# Side chains at the interface of a minibinder and an HxlR regulator

The target is an HxlR family transcriptional regulator.

Target sequence: MQRSISVCPKLEKAFQILGKKWNGLIIEVLLNGETHFSTISGSIPELSDRMLSARLRELEEMGIIERLVDTGYPIQVTYRLSKMGRELKPILDEVHNWADKWYSGTGTEIEETK

Starting binder sequence: SLEPAVELLIEVIRDHLPPETAARLVREVRERATTARGLQKEIMKVARTASREGKLTPKLVRLLALLMIIAAQLDPPGEQ

Predicted complex (target, then binder):
């Protein structure tokens, strides 16, 4: 084995962050490109602005996303995935594939219950 | 339902860890991964055990991260 990964405090924190309900969805929104807070908030209507702000700060602290400040006028703030964050795409794709396998057709349609 | 996620973790353990370590971890998962939070604790235990044994590869990290994300979707309403 050329390399084995050590479980350090940073890796443990990363797992804990990924285990939070909204973080996967935030990352998925940002996979579509760099955008503003309001666009992320609008894409996840059940997530309060207060909670979204807290989650963005946490994701930035871990290096999963980047907060970009354009110091022009008016000042513009956008968010994007870092390289580390973009490397999560295959994992999220696997979650979608798994969910499709087990939860496809999860509607309450008559055909499913008859 | 936790069962598909628990079975996926068991499969990951068996595929990536030596037989004796896998058997122990599988026993513990079946005993303790009875809630989404319990499943998350077991996922972390697998990561720590694999790391101690020099078996925590990037592929295994990705699979455990997948399971953490899945477990987050299985939490009751109100979890963060």
């Amino acid at each position: 084995m050329q390399r084995s990964i050590s479980v350090c405090p940073k890796l443990e924190k990363a797992f804990q962050i990924l285990g939070k309900k909204w973080n996967g969805l935030i990352i998925e929104v940002l996979l579509n490109g760099e955008t503003h807070f309001s666009t992320i908030s609008g894409s996840i209507p059940e997530l309060s602005d207060r909670m979204l702000s807290a989650r963005l700060r946490e994701l930035e602290e871990m290096g999963i996303i980047e907060r970009l400040v354009d110091t022009g006028y008016p000042i513009q703030v956008t968010y994007r995935l870092s390289k580390m964050g973009r490397e999560l795409k295959p994992i999220l794709d696997e979650v979608h594939n798994w969910a499709d396998k087990w939860y496809s057709g999860t509607g309450t349609e008559i055909e499913e219950t008859k | 339902s936790l069962e598909p996620a628990v079975e996926l973790l068991i499969e990951v353990i068996r595929d990536h860890l030596p037989p004796e370590t896998a058997a122990r971890l599988v026993r513990e998962v079946r005993e303790r991964a009875t809630t989404a939070r319990g499943l998350q604790k077991e996922i972390m235990k697998v990561a720590r055990t694999a790391s101690r044994e020099g078996k925590l590869t990037p592929k295994l990290v990705r699979l455990l991260a997948l399971l953490m994300i899945i477990a987050a979707q299985l939490d009751p309403p109100g979890e963060q």

All structures and binding effects described here come from computed predictions, not measurements.

## Binder helices 1 and 3

Problem 1. The starting binder is the first baseline. Its Pro4, in helix 1, rests against target Trp98 and Trp102. Up, down or flat: where does leucine in place of Pro4 send predicted binding?

Solution. Sharply down, and no reliable bound arrangement emerges. Proline's compact ring probably fits the two tryptophans in a way that longer, branched leucine cannot.

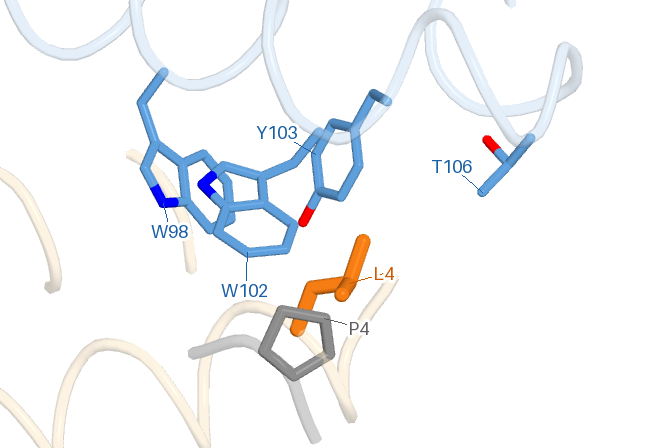
Leucine (orange) in place of binder Pro4 (gray), with target Trp98, Trp102 and Tyr103 in blue. The close-ups each come from a single predicted structure, whose polar contacts are dashed; the text follows the consensus of the predictions, so the two can differ.

Problem 2. Binder Arg48, in helix 3, forms a salt bridge with target Glu12. With histidine in place of Arg48, would the binder lose grip?

Solution. No, its predicted grip stays about the same, and the baseline stands. Histidine only grazes Glu12, while binder Val61 picks up target Leu11. The salt bridge appears dispensable.

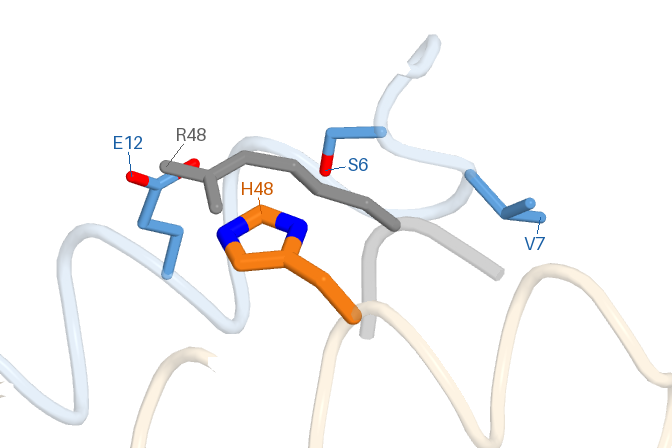
Histidine in place of binder Arg48, with target Ser6, Val7 and Glu12.

Problem 3. Binder Leu8, in helix 1, hardly reaches target Trp98. Would serine in place of Leu8 strengthen binding?

Solution. Yes, predicted binding strengthens, and this variant becomes the baseline. Serine lies against Trp98 and hydrogen-bonds to it, and the backbone of binder Ser1 gains a hydrogen bond to target Tyr103. The small polar side chain may let helix 1 settle closer.

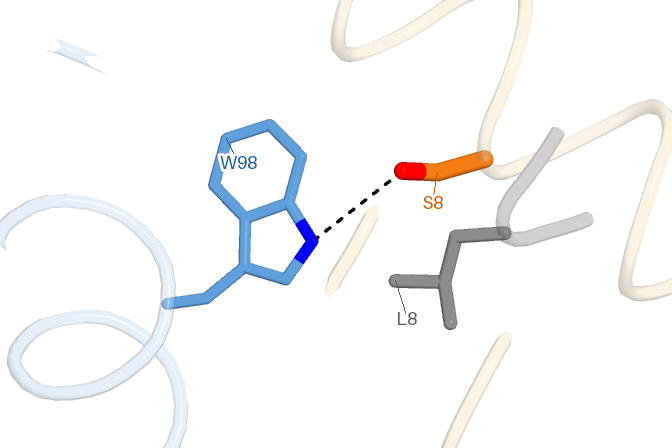
Serine in place of binder Leu8, with target Trp98.

## Binder helices 3 and 4 and the amino terminus

Problem 4. Binder Ala72, in helix 4, sits against target Gly19 and Lys20. Would glycine in place of Ala72 be an upgrade?

Solution. Yes, a predicted upgrade, and it joins the baseline. Glycine just brushes target Gly19 and Lys21, while binder Val61 now meets target Phe15. Although glycine usually destabilizes helices, removing the methyl group may relieve crowding against the target's backbone.

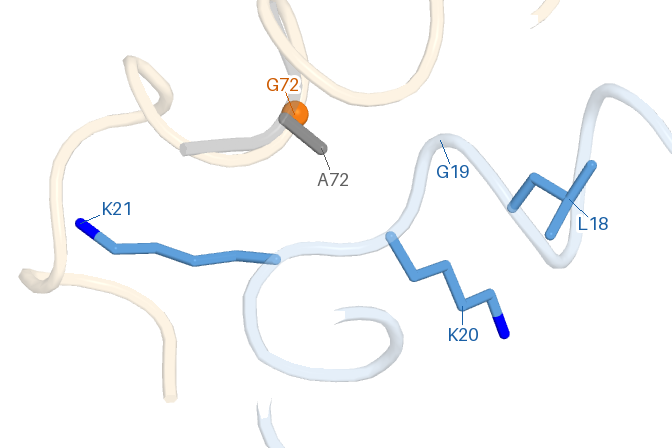
Glycine in place of binder Ala72, with target Gly19, Lys20 and Lys21.

Problem 5. Binder Gly38, in helix 3, has no lasting contact with the target. How does predicted affinity respond to aspartate in place of Gly38?

Solution. It holds steady, and the substitution is not kept. Aspartate finds no partner either, presumably lying too far away for its charge to matter.

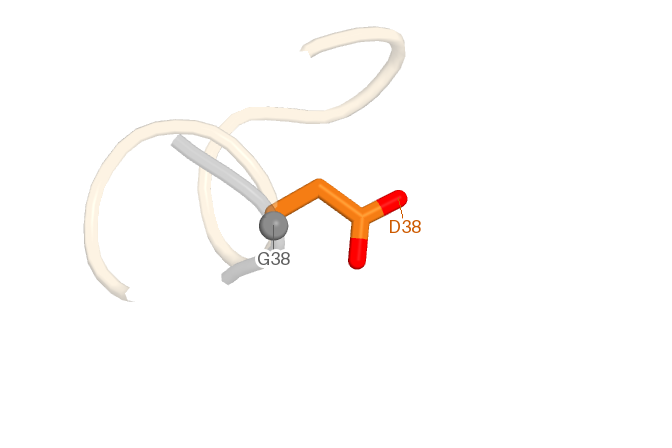
Aspartate in place of binder Gly38, with no target residue near enough to draw.

Problem 6. Binder Met68, in helix 4, leans on target Phe15. Does binding survive intact with arginine in place of Met68?

Solution. No, predicted binding weakens greatly, and the complex is no longer modelled with confidence. The likely cost is forcing a charged group onto a hydrophobic surface. Met68 stays.

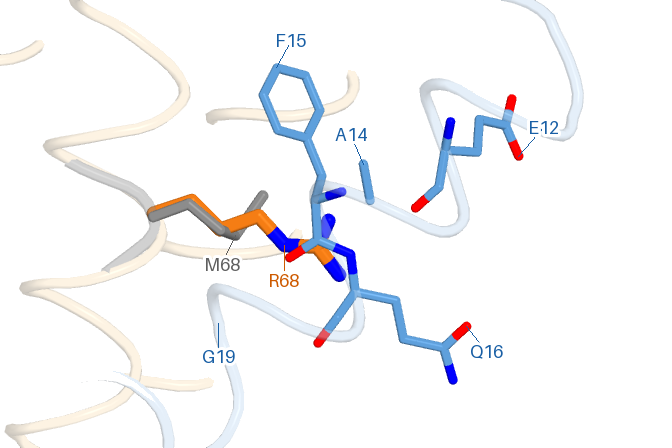
Arginine in place of binder Met68, overlaid on the baseline's pose, with target Glu12, Phe15 and Gly19.

Problem 7. At the binder's amino terminus, the backbone of Ser1 hydrogen-bonds to target Tyr103. Up, down or flat: how does phenylalanine in place of Ser1 move predicted binding?

Solution. Down, so Ser1 remains. Phenylalanine contacts Tyr103, but the hydrogen bond disappears, as does binder Pro4's contact with that tyrosine. The bulky ring may nudge the start of helix 1 out of position.

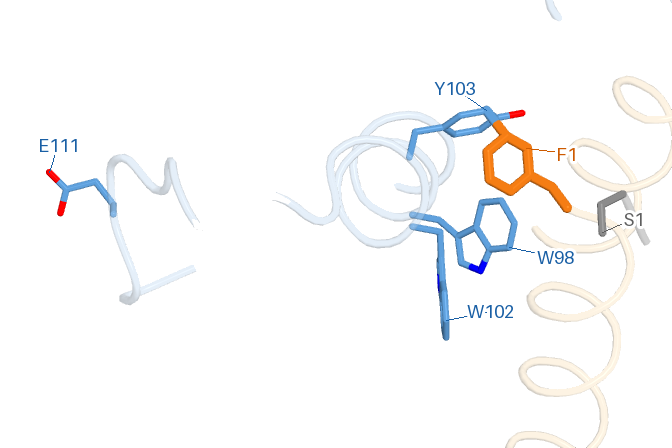
Phenylalanine in place of binder Ser1, with target Trp98, Trp102 and Tyr103.

Problem 8. Binder Leu66, in helix 4, touches target Glu94 and Val95. With phenylalanine in place of Leu66, would the binder lose grip?

Solution. Yes, its predicted grip loosens, and the baseline stands. The ring meets target Val95 and Trp98 but leaves Glu94, and binder Val61 loses target Phe15. A broad, rigid side chain may shift the helix at the expense of other contacts.

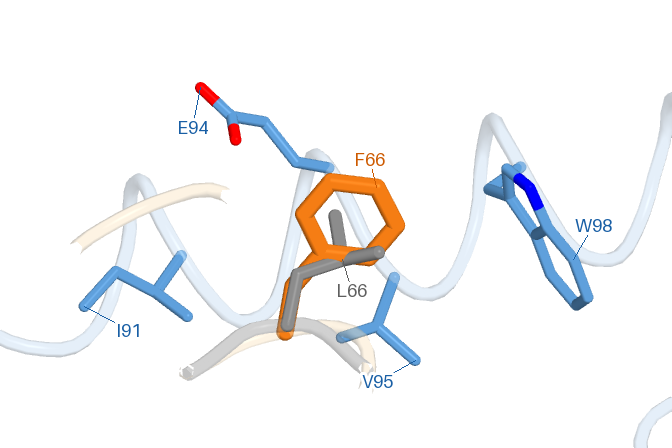
Phenylalanine in place of binder Leu66, with target Glu94, Val95 and Trp98.

Problem 9. Binder Gly72, in helix 4, lightly touches target Gly19 and Lys21. Would glutamine in place of Gly72 strengthen binding?

Solution. No, the predicted grip is far weaker, with no dependable placement on the target. Gly72 stays. With glycine outperforming both alanine and glutamine, the simplest reading is that there is little room here.

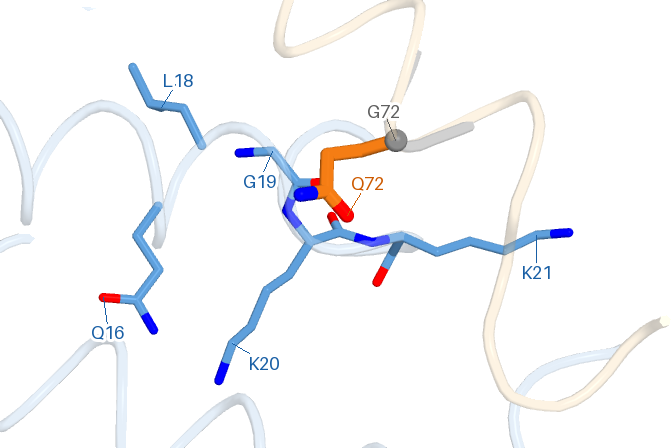
Glutamine in place of binder Gly72, overlaid on the baseline's pose, with target Gly19, Lys20 and Lys21.

## The binder's helices and the loop before helix 4

Problem 10. Binder Glu7, in helix 1, makes no persistent target contact. Would glutamine in place of Glu7 be an upgrade?

Solution. No, the prediction is more of a wash, and Glu7 remains. Glutamine also stays unengaged, suggesting that the charge here contributes little.

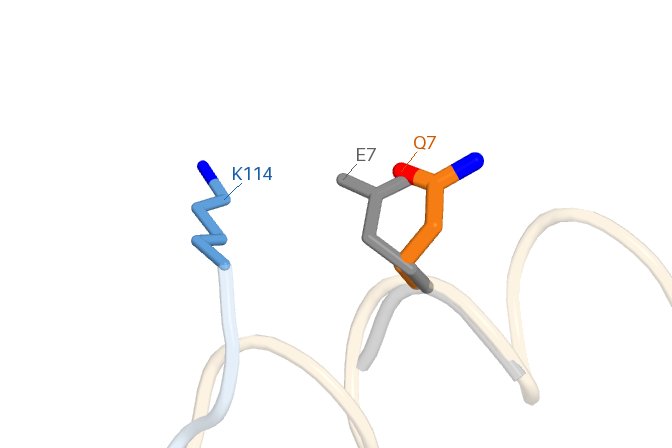
Glutamine in place of binder Glu7, with target Lys114.

Problem 11. Binder Ala50, in helix 3, skims target Ser4. What happens to predicted affinity with leucine in place of Ala50?

Solution. It holds steady, so this step leaves the baseline alone. Leucine finds no stable contact, and binder Ala5 loses its contact with target Trp98. The extra bulk probably points away from the interface.

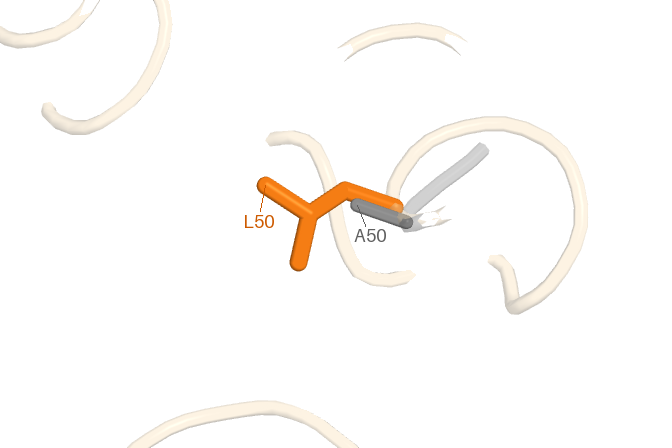
Leucine in place of binder Ala50, with no target residue near enough to draw.

Problem 12. Binder Leu64, in helix 4, makes only glancing contact with target Phe15. Does binding survive intact with histidine in place of Leu64?

Solution. No, predicted binding deteriorates badly, and no convincing complex forms. Leu64 stays. Its light contact hardly explains so large a loss; perhaps polar histidine disturbs the hydrophobic patch or the binder's own packing.

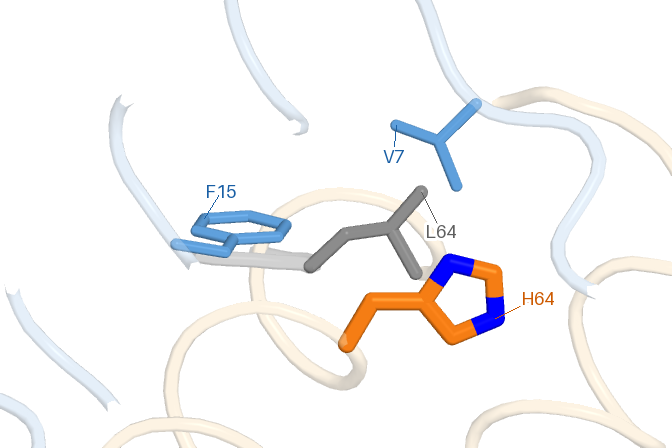
Histidine in place of binder Leu64, with target Val7 and Phe15.

Problem 13. Binder Pro58 opens helix 4 and rests on target Ile5. Up, down or flat: where does serine in place of Pro58 take predicted binding?

Solution. Flat, and Pro58 is retained. Serine scarcely reaches Ile5, so close packing from this position seems optional.

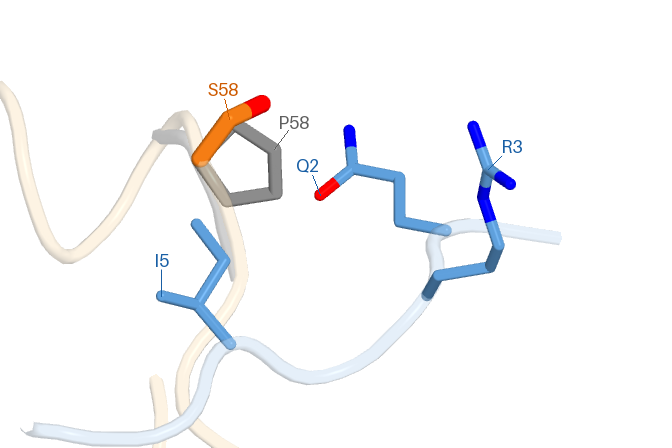
Serine in place of binder Pro58, with target Gln2, Arg3 and Ile5.

Problem 14. The backbone of binder Lys55, in the loop before helix 4, hydrogen-bonds to target Ser4. With serine in place of Lys55, would the binder lose grip?

Solution. No, its predicted grip is much the same, and the baseline is unchanged. The bond fades to a light touch, while binder Asp75 settles against target Lys21. Neighboring backbone bonds may suffice to hold the loop.

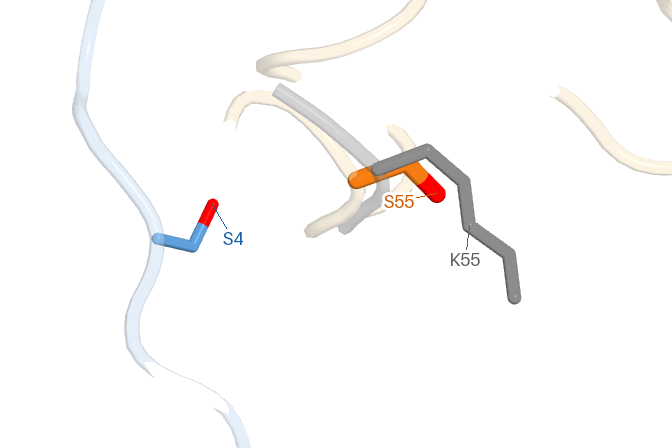
Serine in place of binder Lys55, with target Ser4.

Problem 15. This step returns to binder Met68, which lies against target Phe15. Would tyrosine in place of Met68 strengthen binding?

Solution. No, it greatly weakens the predicted grip and is dropped, even though tyrosine touches target Phe15, Gln16 and Gly19. Together with the arginine result, this suggests a site suited to a slim, nonpolar chain.

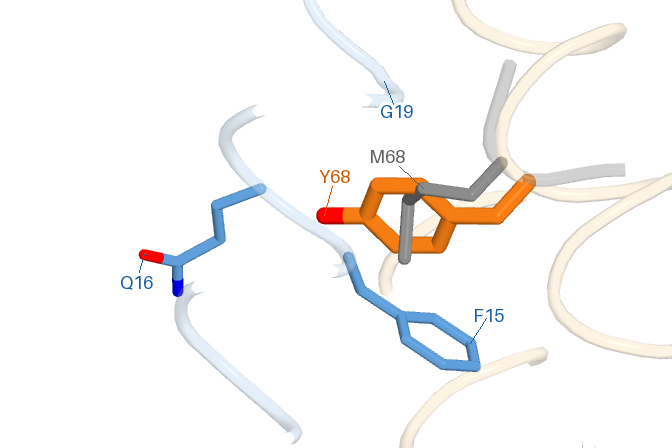
Tyrosine in place of binder Met68, with target Phe15, Gln16 and Gly19.

## The binder's carboxy-terminal tail and helix 4

Problem 16. Binder Glu79, in the tail, grazes target Met51. Would aspartate in place of Glu79 be an upgrade?

Solution. No, it is predicted to make little difference and is not kept. The shorter acid has no regular partner, while binder Gln73 gains target Ile110. The original contact probably matters little.

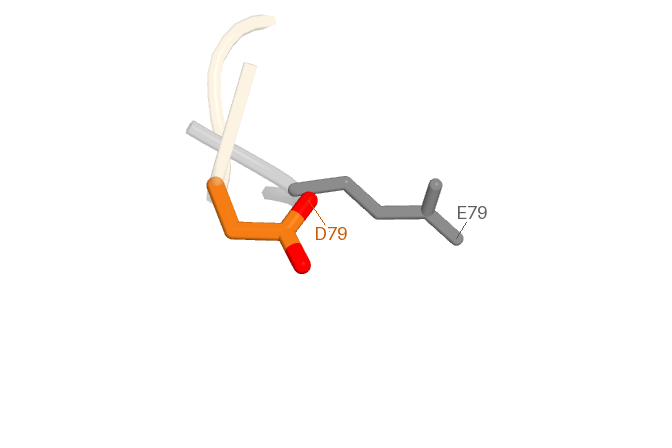
Aspartate in place of binder Glu79, with no target residue near enough to draw.

Problem 17. Binder Asp75, in the tail, hydrogen-bonds through its backbone to target Lys21. How does predicted affinity respond to leucine in place of Asp75?

Solution. It rises, and Leu75 enters the baseline. The backbone bond persists, and binder Leu75 and Pro77 both nestle against Lys21. Lysine's charge sits at the end of a hydrocarbon stalk, which likely gives leucine a nonpolar surface to cover.

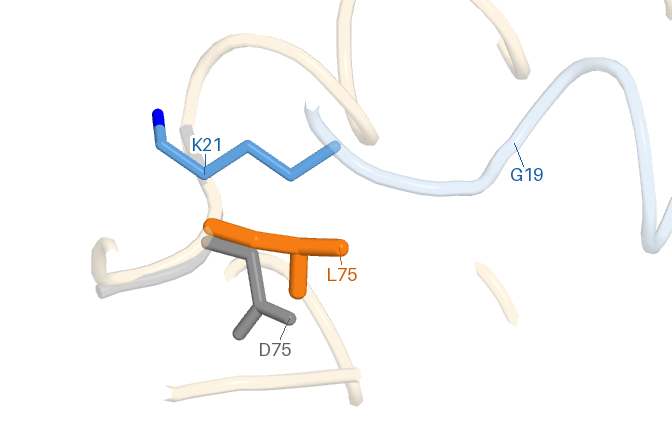
Leucine in place of binder Asp75, with target Gly19 and Lys21.

Problem 18. Binder Leu66, in helix 4, still contacts target Glu94 and Val95. Does binding survive intact with methionine in place of Leu66?

Solution. Yes, predicted binding improves, and the substitution is kept. Methionine retains both contacts and adds target Trp98. Binder Ala65 gains target Ile91 and binder Gln73 gains target Leu25, though binder Ile69 loses target Leu92. Phenylalanine also reaches Trp98, so methionine's advantage is probably the flexibility to do so while still fitting its neighbors.

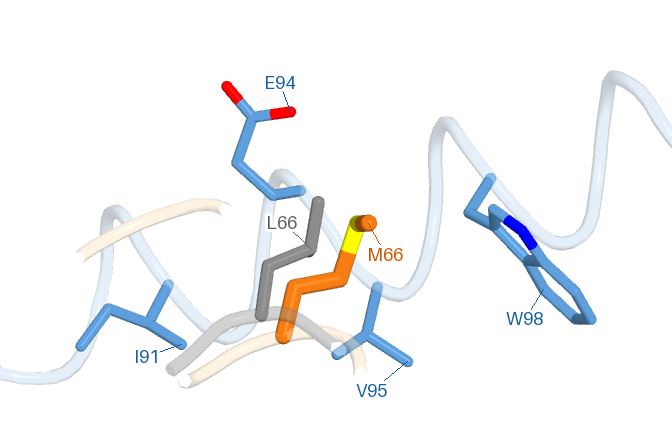
Methionine in place of binder Leu66, with target Ile91, Glu94, Val95 and Trp98.

## The whole interface

The best design carries Ser8, Met66, Gly72 and Leu75. It is predicted to bind far better than the start, with a confidently modelled interface.

Final binder sequence: SLEPAVESLIEVIRDHLPPETAARLVREVRERATTARGLQKEIMKVARTASREGKLTPKLVRLLAMLMIIAGQLLPPGEQ

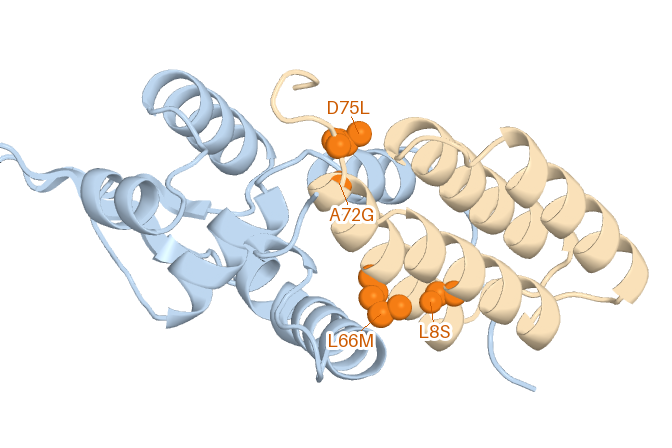
The final complex, with the target pale blue, the binder pale orange and side chains that differ from the start as orange spheres.

The predictions favor a nonpolar face on binder helix 4. Its Val61, Leu64, Ala65 and Met68 gather around target Phe15, while its Met66, Ile69 and Ile70 together cover target Val95 and Trp98. Flexible methionine does best among the residues tried at 66 and 68, and glycine at 72, where space seems scarce.

Around this core, they favor compact side chains, binder Pro4 and hydrogen-bonding Ser8, beside target Trp98, and nonpolar binder Leu75 against target Lys21. Binder Ser51 and Leu56 hydrogen-bond to the target's amino-terminal segment, though no step tests them. Binder positions 7, 38, 48, 50, 55, 58 and 79 each tolerate the one substitution tried.

The predictions disfavor phenylalanine at binder position 1 or 66, leucine at 4, histidine at 64, arginine or tyrosine at 68, and glutamine at 72. On this target, a side chain's fit appears to matter more than how many residues it reaches.